# Mutating an antibody Fv against a Malassezia RlpA-like protein

The target was the RlpA-like protein double-psi beta-barrel domain-containing protein from Malassezia: MRATFFTTVLVTLASAVLAAPTNSASMEKRGNGGRVTYYSGYMMANPACGGVAPNDDDMVAAVRSDSQFKCGDDVTLWNGDKSVTVKIVDHCESCTFGEWFDISKSAFSKLGALELGIINDIAYWNWSKH

The starting Fv, numbered sequentially along each chain, was: VH: QVQLQESGPGLVKPSETLSLTCTVSGGSIIGSDNGLTWIRQSPGKGLEWIGHIESDEITFYNPSLKSRLTISIDTSKTQFSLKLSSVTAADTAIYYCVRDVHFFSPRIWGQGTMVTVSS VL: DIQMTQSPSSLSASVGDRVTITCQASQDKSSINNWYQQKPGKAPKLLIYDASNLHTGVPSRFSGSGSGTDFTFTISSLQPEDIATYFCQHSYLFRAAFGGGTKVEIK

Predicted complex (target, then binder):
Amino acid sequence: MRATFFTTVLVTLASAVLAAPTNSASMEKRGNGGRVTYYSGYMMANPACGGVAPNDDDMVAAVRSDSQFKCGDDVTLWNGDKSVTVKIVDHCESCTFGEWFDISKSAFSKLGALELGIINDIAYWNWSKH
Amino acid sequence: QVQLQESGPGLVKPSETLSLTCTVSGGSIIGSDNGLTWIRQSPGKGLEWIGHIESDEITFYNPSLKSRLTISIDTSKTQFSLKLSSVTAADTAIYYCVRDVHFFSPRIWGQGTMVTVSS
Amino acid sequence: DIQMTQSPSSLSASVGDRVTITCQASQDKSSINNWYQQKPGKAPKLLIYDASNLHTGVPSRFSGSGSGTDFTFTISSLQPEDIATYFCQHSYLFRAAFGGGTKVEIK
């Protein structure tokens, strides 16, 4: 009976923000100077990555097809001290560079007021599996 | 290809309401998130943004016009309207409707319609 | 409120000359910069979007550069058909703020 290992994990889970450990994900800063805009409604109907079409309440993003970020990637975006994590589900053909994230309205609202329409100087972090 | 056509009266009397329609053809605006923007140009110069409406009817107005301005979309999503109340000679301009590919990059312009405010 | 300063207000150049137009916005980080050409009696025509991208069908002699508040538009070799007024446009808070225009003429 190796209660010592469970006790350490349980104590960490009881007092830590972290949920049960997953060894498949870590957050890694990928850069700054990104851009965020939003898309909604019918533009979400045929996601390039396939699967069920998202809605405005889902935390999703579209990126340029040649972006470093690929279908299914989870990306955390920062505007100052505000953040949101989005899943790449679609492509944005009007995005002119790879660090432009066209995100759902609900996701955008976590970073700033919708009336901003665009937020530059976004820091972006990838949840990668090593 | 999407086409835009402005229509409305060319002459409006001072203090009355200017009313314009933008008709979208060659494509659908239903479910489009590009939205529609109204821009005007005073004769000879001066491009001025009026306002913007998205397909879910969220609207943004130029603060200098906001108290007199209504922008709307019809239920069929084929027509956009502009109403500007209490007009003066300063509202004499060519009025354009413009469809953005993205919120902030007007790319497809209508022909423009001249509106003269005169007694 | 966004203020756009576009310079010069007019210029005259010879065919083949390099033409440069500048545009400065009040300090603003929520923005996109575009450039338009307008000929008399016509709607403005988009040439450059998001500072440096050529719109479809625009000749490669047109170019744009810049970021933040300072933007430049260049015609590398002026042609007779380039006689027009050129406008910068800066988007902020869903607004489009336009420069005052630059009238380009041939000597």

All structures and binding outcomes here were predicted computationally, and none was measured in an experiment.

## The loops around target Y38 and D102

The first candidate combined heavy I to V at position 58 with light S to N at position 31, N to T at position 53 and F to W at position 94. It was predicted to be neutral, so the starting design remained the running best. Light W94 added hydrogen bonds to target Y38 and the backbone of L114 and E115. However, light T53 let go of target T96, and light S30 and D50 lost hydrogen bonds, so gains and losses may have cancelled.

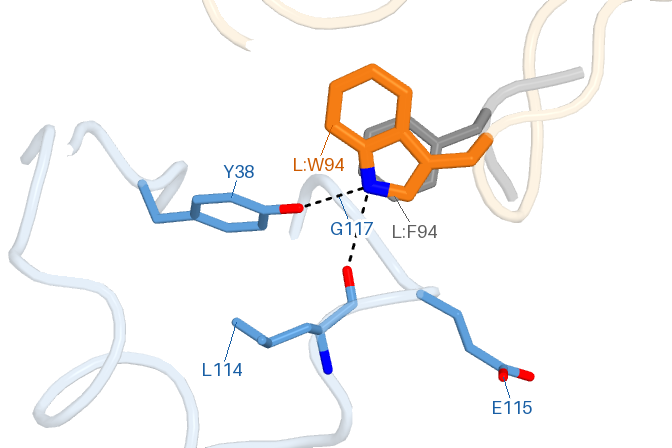
Light F to W at position 94 with target Y38, L114, E115 and G117, showing the old side chain in gray, the new one in orange and the target in blue. Here and below, any dashes link polar atoms that lie close in one sampled model; the text goes by what most predictions agree on, which may be fewer bonds.

Heavy S to R at position 32 and G to A at position 35, with light L to A at position 93 and F to R at position 94, greatly outperformed the start in silico. Heavy S32 had only grazed target Y42, whereas R32 lay against target Y39 and M43 and formed a salt bridge with D102. Arginine suits such a site, offering a long stem for packing and a charged tip. Heavy A35 made no steady contact, light A93 loosened its hold on target L116, and light R94 rested against target Y38 and G117.

The pose shifted, giving new hydrogen bonds from heavy D33 to target S94 and from heavy H102 to the target Y38 backbone, while heavy E54 lost its bonds to target Y38 and K105. No mutation could be credited alone, and all four entered the new running best.

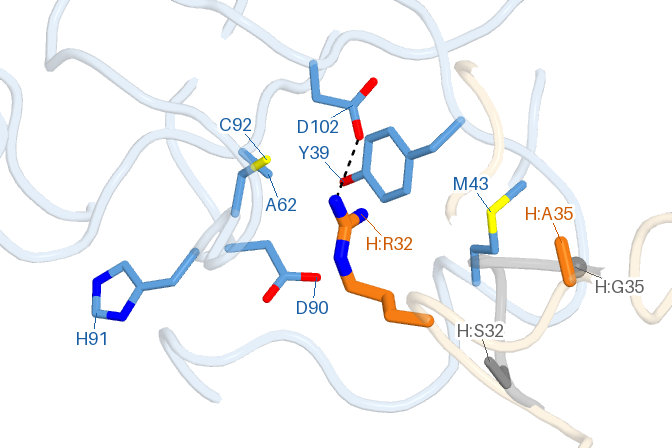
Heavy S to R at position 32 and G to A at position 35 near target Y39, M43 and D102, with the old binder laid onto the new pose.

Pairing heavy H to F at position 102 with light I to L at position 32 was computed to be strongly unfavorable. The histidine had hydrogen-bonded to target D102 and the Y38 backbone. Phenylalanine, with no polar ring atoms, could only lean against target S94, W100 and D102. Light L32 also gave up most of the packing that isoleucine had made with target R35, W100 and I118, so either mutation could have been responsible.

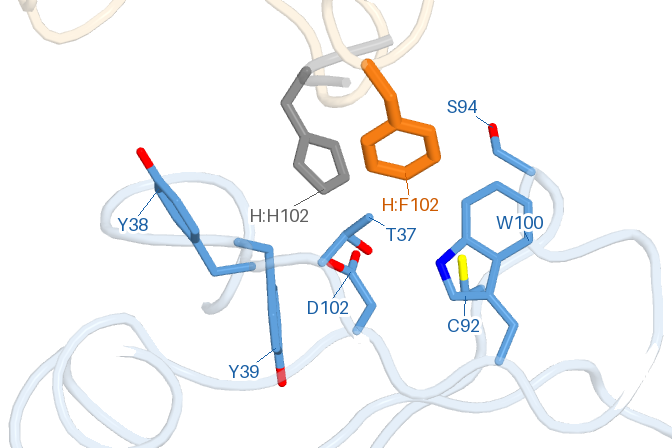
Heavy H to F at position 102 among target Y38, Y39, S94, W100 and D102.

On its own, heavy D to N at position 33 was predicted to be highly deleterious. The aspartate had sat near the like charge of target E93, but had also hydrogen-bonded to target S94. Asparagine lost that bond, and heavy F103 lost its packing with target T37, S94 and W100. The bond and the packing apparently mattered more than relieving the repulsion.

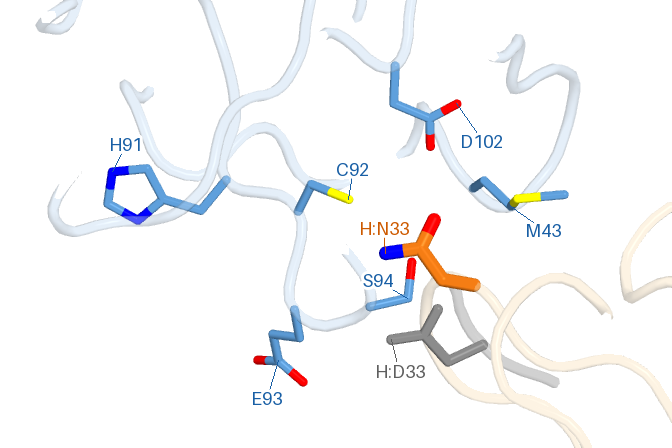
Heavy D to N at position 33 beside target E93, S94 and D102.

## The flanks at target Y42, R35 and E115

A candidate with heavy I to M at position 30, S to I at position 55 and D to N at position 56, plus light D to Q at position 50, underperformed severely in silico. It could not be placed reliably on the target, so its contacts were unknown. In the running best, the three heavy residues had bordered target Y42, and light D50 had formed a salt bridge with target R35 and a hydrogen bond with T96. Losing that charge was one plausible cause.

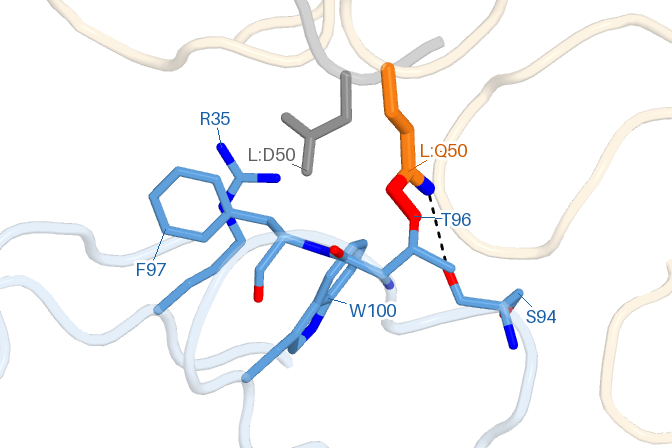
Light D to Q at position 50 with target R35, T96 and W100.

Heavy I to D at position 58, together with heavy H to F at position 102, was computed to be unfavorable. Heavy D58 made a new salt bridge with target K105, and light K29 gained hydrogen bonds. Yet heavy F102 again replaced the histidine's hydrogen bonds with packing alone. The repeated loss suggested that this site needed a polar ring, although the mutation was never tried alone.

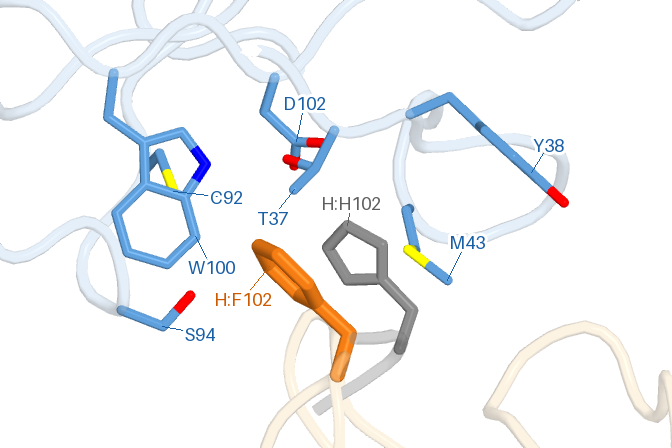
Heavy H to F at position 102 near target T37, Y38, W100 and D102.

The candidate carrying heavy I to L at position 30 and G to K at position 31 underperformed the running best in silico. Leucine only brushed target Y42, where isoleucine had packed, and lysine found no steady partner. Heavy H102 also lost its contacts with target Y38, Y39 and M43, suggesting that a disturbance in CDR-H1 could spread to CDR-H3.

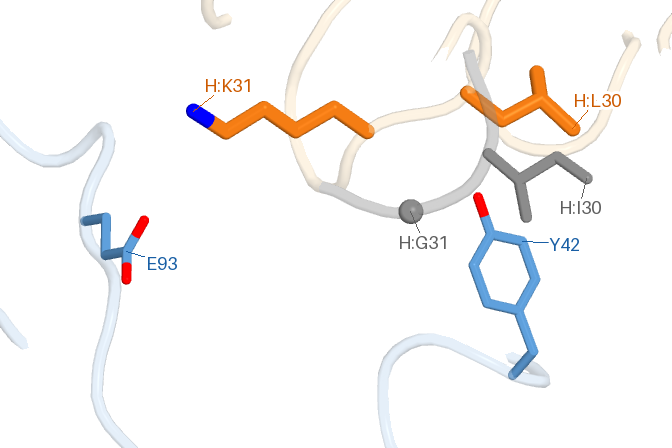
Heavy I to L at position 30 and G to K at position 31 with target Y42 and E93, the old binder laid onto the new pose.

Heavy F to W at position 60 and S to M at position 105 were predicted to be beneficial together. Neither old residue had been in steady contact with the target. The larger ring of W60 reached target E115, restoring a contact lost in the earlier pose shift, while M105 lightly touched target S94 and W100. This extra reach may have outweighed some lost packing by heavy H102 and light R94. Both mutations joined the running best.

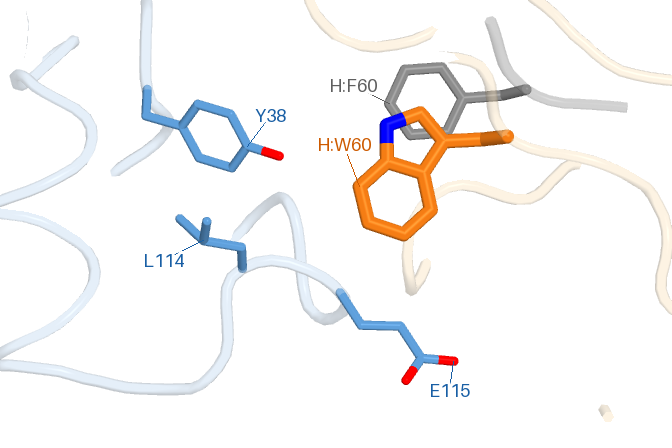
Heavy F to W at position 60 beside target Y38, L114 and E115.

Combining heavy W to G at position 60 with light D to Y at position 50 was computed to be very unfavorable. No dependable binding pose emerged. Glycine removed the ring that had met target E115, and tyrosine removed the charge that had paired with target R35. Both candidates lacking light D50 had failed to settle, which pointed to that salt bridge without isolating it.

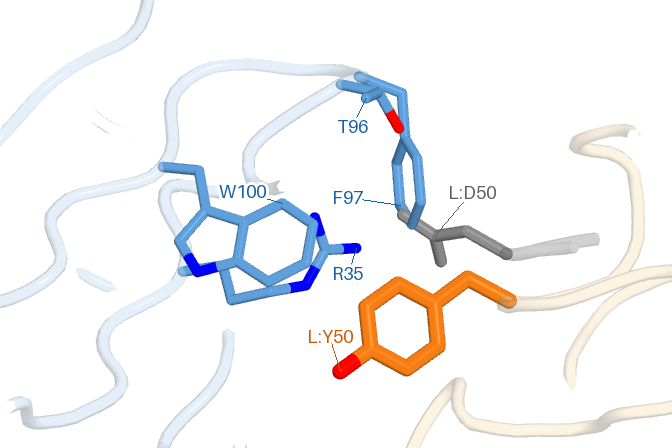
Light D to Y at position 50 with target R35, T96, F97 and W100.

With heavy G to I at position 31 and light N to Y at position 53, the design underperformed badly in silico. Heavy I31 found no partner, and light Y53 traded packing against target T96 for a glancing contact with F97. The pose moved, and heavy H102 exchanged its bonds to target Y38 and D102 for one to S94. The T96 contact had also been lost in the neutral first candidate, so the added bulk or the shift seemed likelier causes.

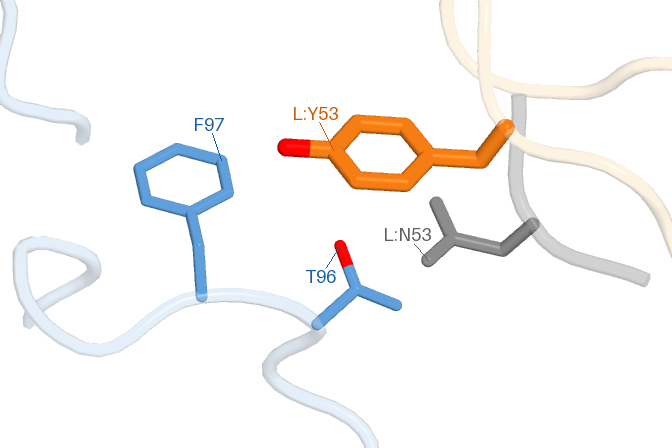
Light N to Y at position 53 next to target T96 and F97.

Heavy I to F at position 30, R to K at position 32 and I to T at position 58, with light S to Y at position 31, were predicted to be deleterious as a set. Heavy F30 added packing with target M43 and T58 changed little, while light Y31 lost a backbone hydrogen bond to target N120. In a shifted pose, heavy K32 lay against target E93, without the arginine's salt bridge to D102 or its bonds to the M43 and H91 backbone. Positive charge alone seemed a poor substitute for arginine's broad hydrogen-bonding tip.

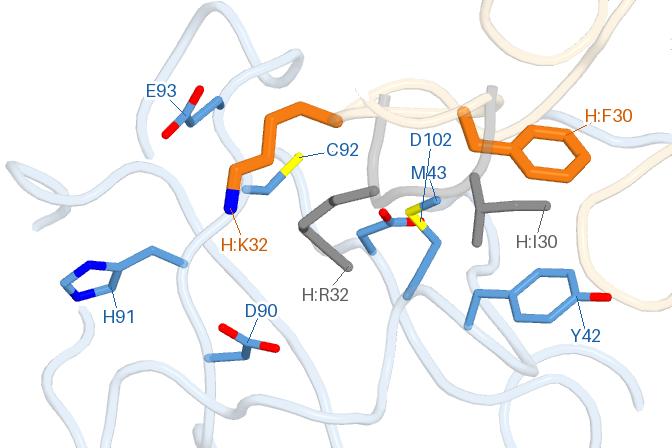
Heavy R to K at position 32 and I to F at position 30 with target Y42, M43, H91, E93 and D102.

Heavy D to F at position 56 plus light R to G at position 95 was computed to be unfavorable. The aspartate had hydrogen-bonded to target S40 and paired with K105, whereas phenylalanine merely rested against Y42. Heavy W60 also lost target E115. Light position 95 made no steady contact in either form, though glycine may have loosened its loop.

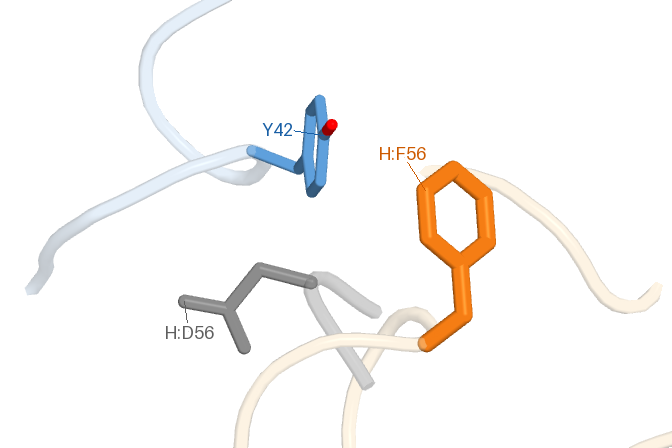
Heavy D to F at position 56 beside target Y42, with the old binder laid onto the new pose.

## Heavy CDR-H1 and CDR-H2

The single heavy mutation N to R at position 34 outperformed the running best in silico and was carried forward. Neither residue made steady contact with the target. Light R94 regained its packing against target Y38, but the contacts did not otherwise explain the gain, and an effect on loop shape or overall charge was only a possibility.

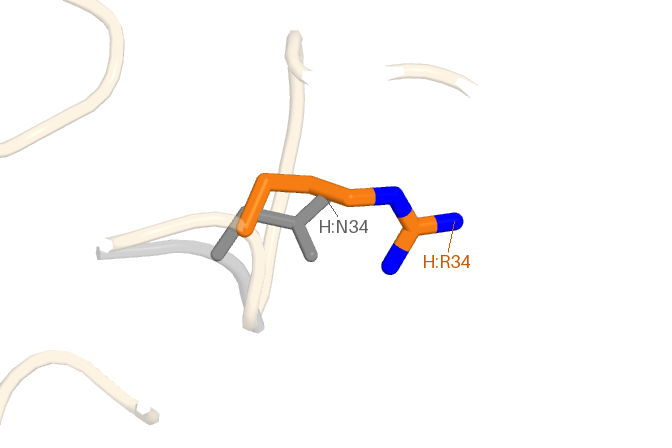
Heavy N to R at position 34, with no target residue close enough to be drawn.

Tried alone, heavy G to K at position 31 was predicted to be deleterious. This time the lysine made a salt bridge with target D90, hydrogen-bonded to the A45 and N46 backbone, and lay against M43 and A45. But the pose shifted, separating heavy R32 from target M43 and D102, and heavy I30 from target Y42. Every candidate replacing this glycine had fared worse, suggesting that the loop needed its small size or flexibility.

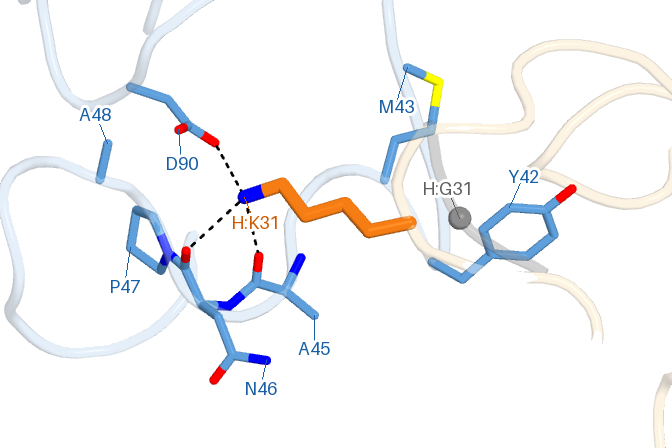
Heavy G to K at position 31 with target M43, A45, N46 and D90.

Heavy S to D at position 55 underperformed by a wide margin in silico. Aspartate packed against target Y42, which serine had only skimmed, but heavy D33 lost its bond to target S94 and light S30 lost contact with target I119. These changes did not clearly account for so large a drop. Crowding another acid between heavy E54 and D56 may have contributed.

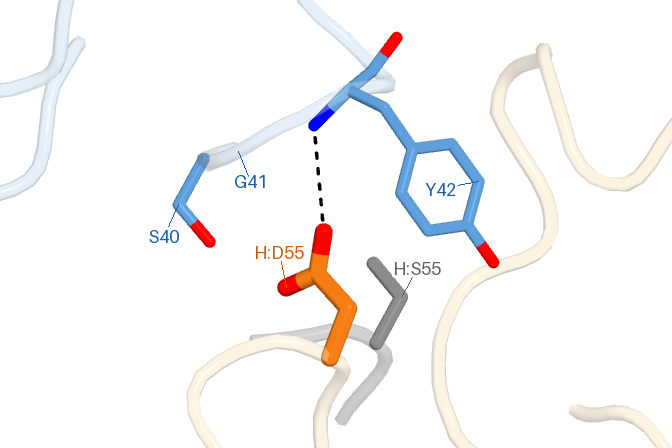
Heavy S to D at position 55 near target S40, G41 and Y42, with the old binder laid onto the new pose.

## CDR-H3 and the light chain

Heavy D to S at position 56 and F to L at position 103, with light Y to N at position 49 and A to F at position 93, were computed to be unfavorable. Heavy S56 lost the hydrogen bond to target S40, heavy L103 kept target T37 and W100 but not S94, and light N49 scarcely reached target T96. Heavy D33 and H102 also lost their bonds to target S94 and Y38, respectively. New packing between light F93 and target E115 apparently did not compensate.

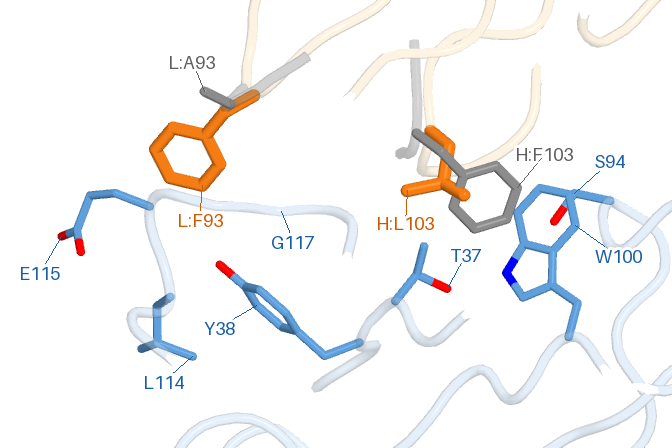
Heavy F to L at position 103 and light A to F at position 93 with target T37, S94, W100 and E115.

A candidate with heavy M to T at position 105 and R to G at position 107, plus light S to D at positions 30 and 31, was predicted to be strongly deleterious. Both heavy positions lost their faint contacts around target S94. Light D30 kept most of the serine's contacts, but light D31 lost the backbone bond to target N120. Heavy H102 lost its hydrogen bonds and light I32 left target W100, so the cost may have been largely indirect.

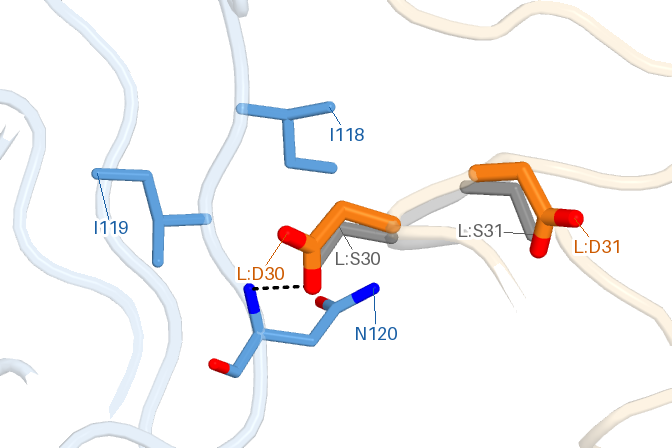
Light S to D at positions 30 and 31 along target I118, I119 and N120.

## The whole interface

The overall best was the candidate that added heavy N to R at position 34. It also carried heavy R32, A35, W60 and M105 and light A93 and R94, and it far outperformed the start in silico, with a confidently modelled interface.

Its sequence was: VH: QVQLQESGPGLVKPSETLSLTCTVSGGSIIGRDRALTWIRQSPGKGLEWIGHIESDEITWYNPSLKSRLTISIDTSKTQFSLKLSSVTAADTAIYYCVRDVHFFMPRIWGQGTMVTVSS VL: DIQMTQSPSSLSASVGDRVTITCQASQDKSSINNWYQQKPGKAPKLLIYDASNLHTGVPSRFSGSGSGTDFTFTISSLQPEDIATYFCQHSYARRAAFGGGTKVEIK

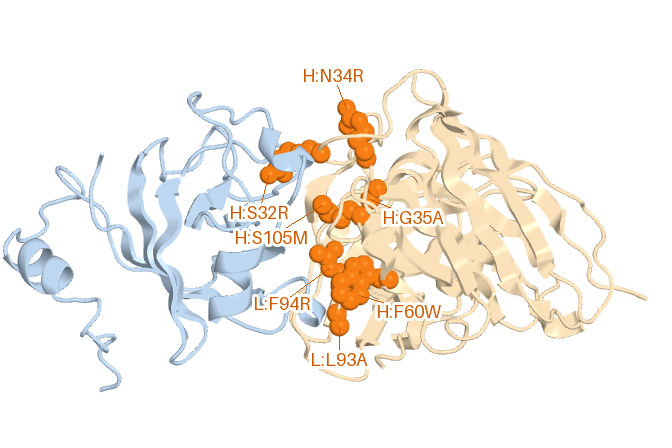
The whole final complex, with the target in pale blue, the binder in pale orange and the side chains that differ from the start as orange spheres.

The predictions favored a polar core: arginine at heavy 32 for target D102, Y39 and M43, aspartate at heavy 33 for target S94, and histidine at heavy 102 for target D102 and the Y38 backbone. Beside these, the aromatic heavy F103 covered target T37, S94 and W100. Heavy I30 and D56 met target Y42 and S40, while the large ring of heavy W60 reached target E115. Arginine was also favored at heavy 34, without direct contact.

On the light chain, the favored design placed an acid at position 50 against target R35, with Y49 and N53 around target T96. Small polar S30 and S31 and hydrophobic I32 lined target I118 to N120, and R94 engaged target Y38. Many of these preferences came from combined mutations and remained inferences.

The predictions disfavored replacing heavy G31 with a large residue, adding an acid at heavy 55, and removing the charge at heavy 33. Candidates that gave up heavy R32, heavy H102 or light D50 also fared worse. New contacts at the rim were not computed to pay off when they displaced the polar core.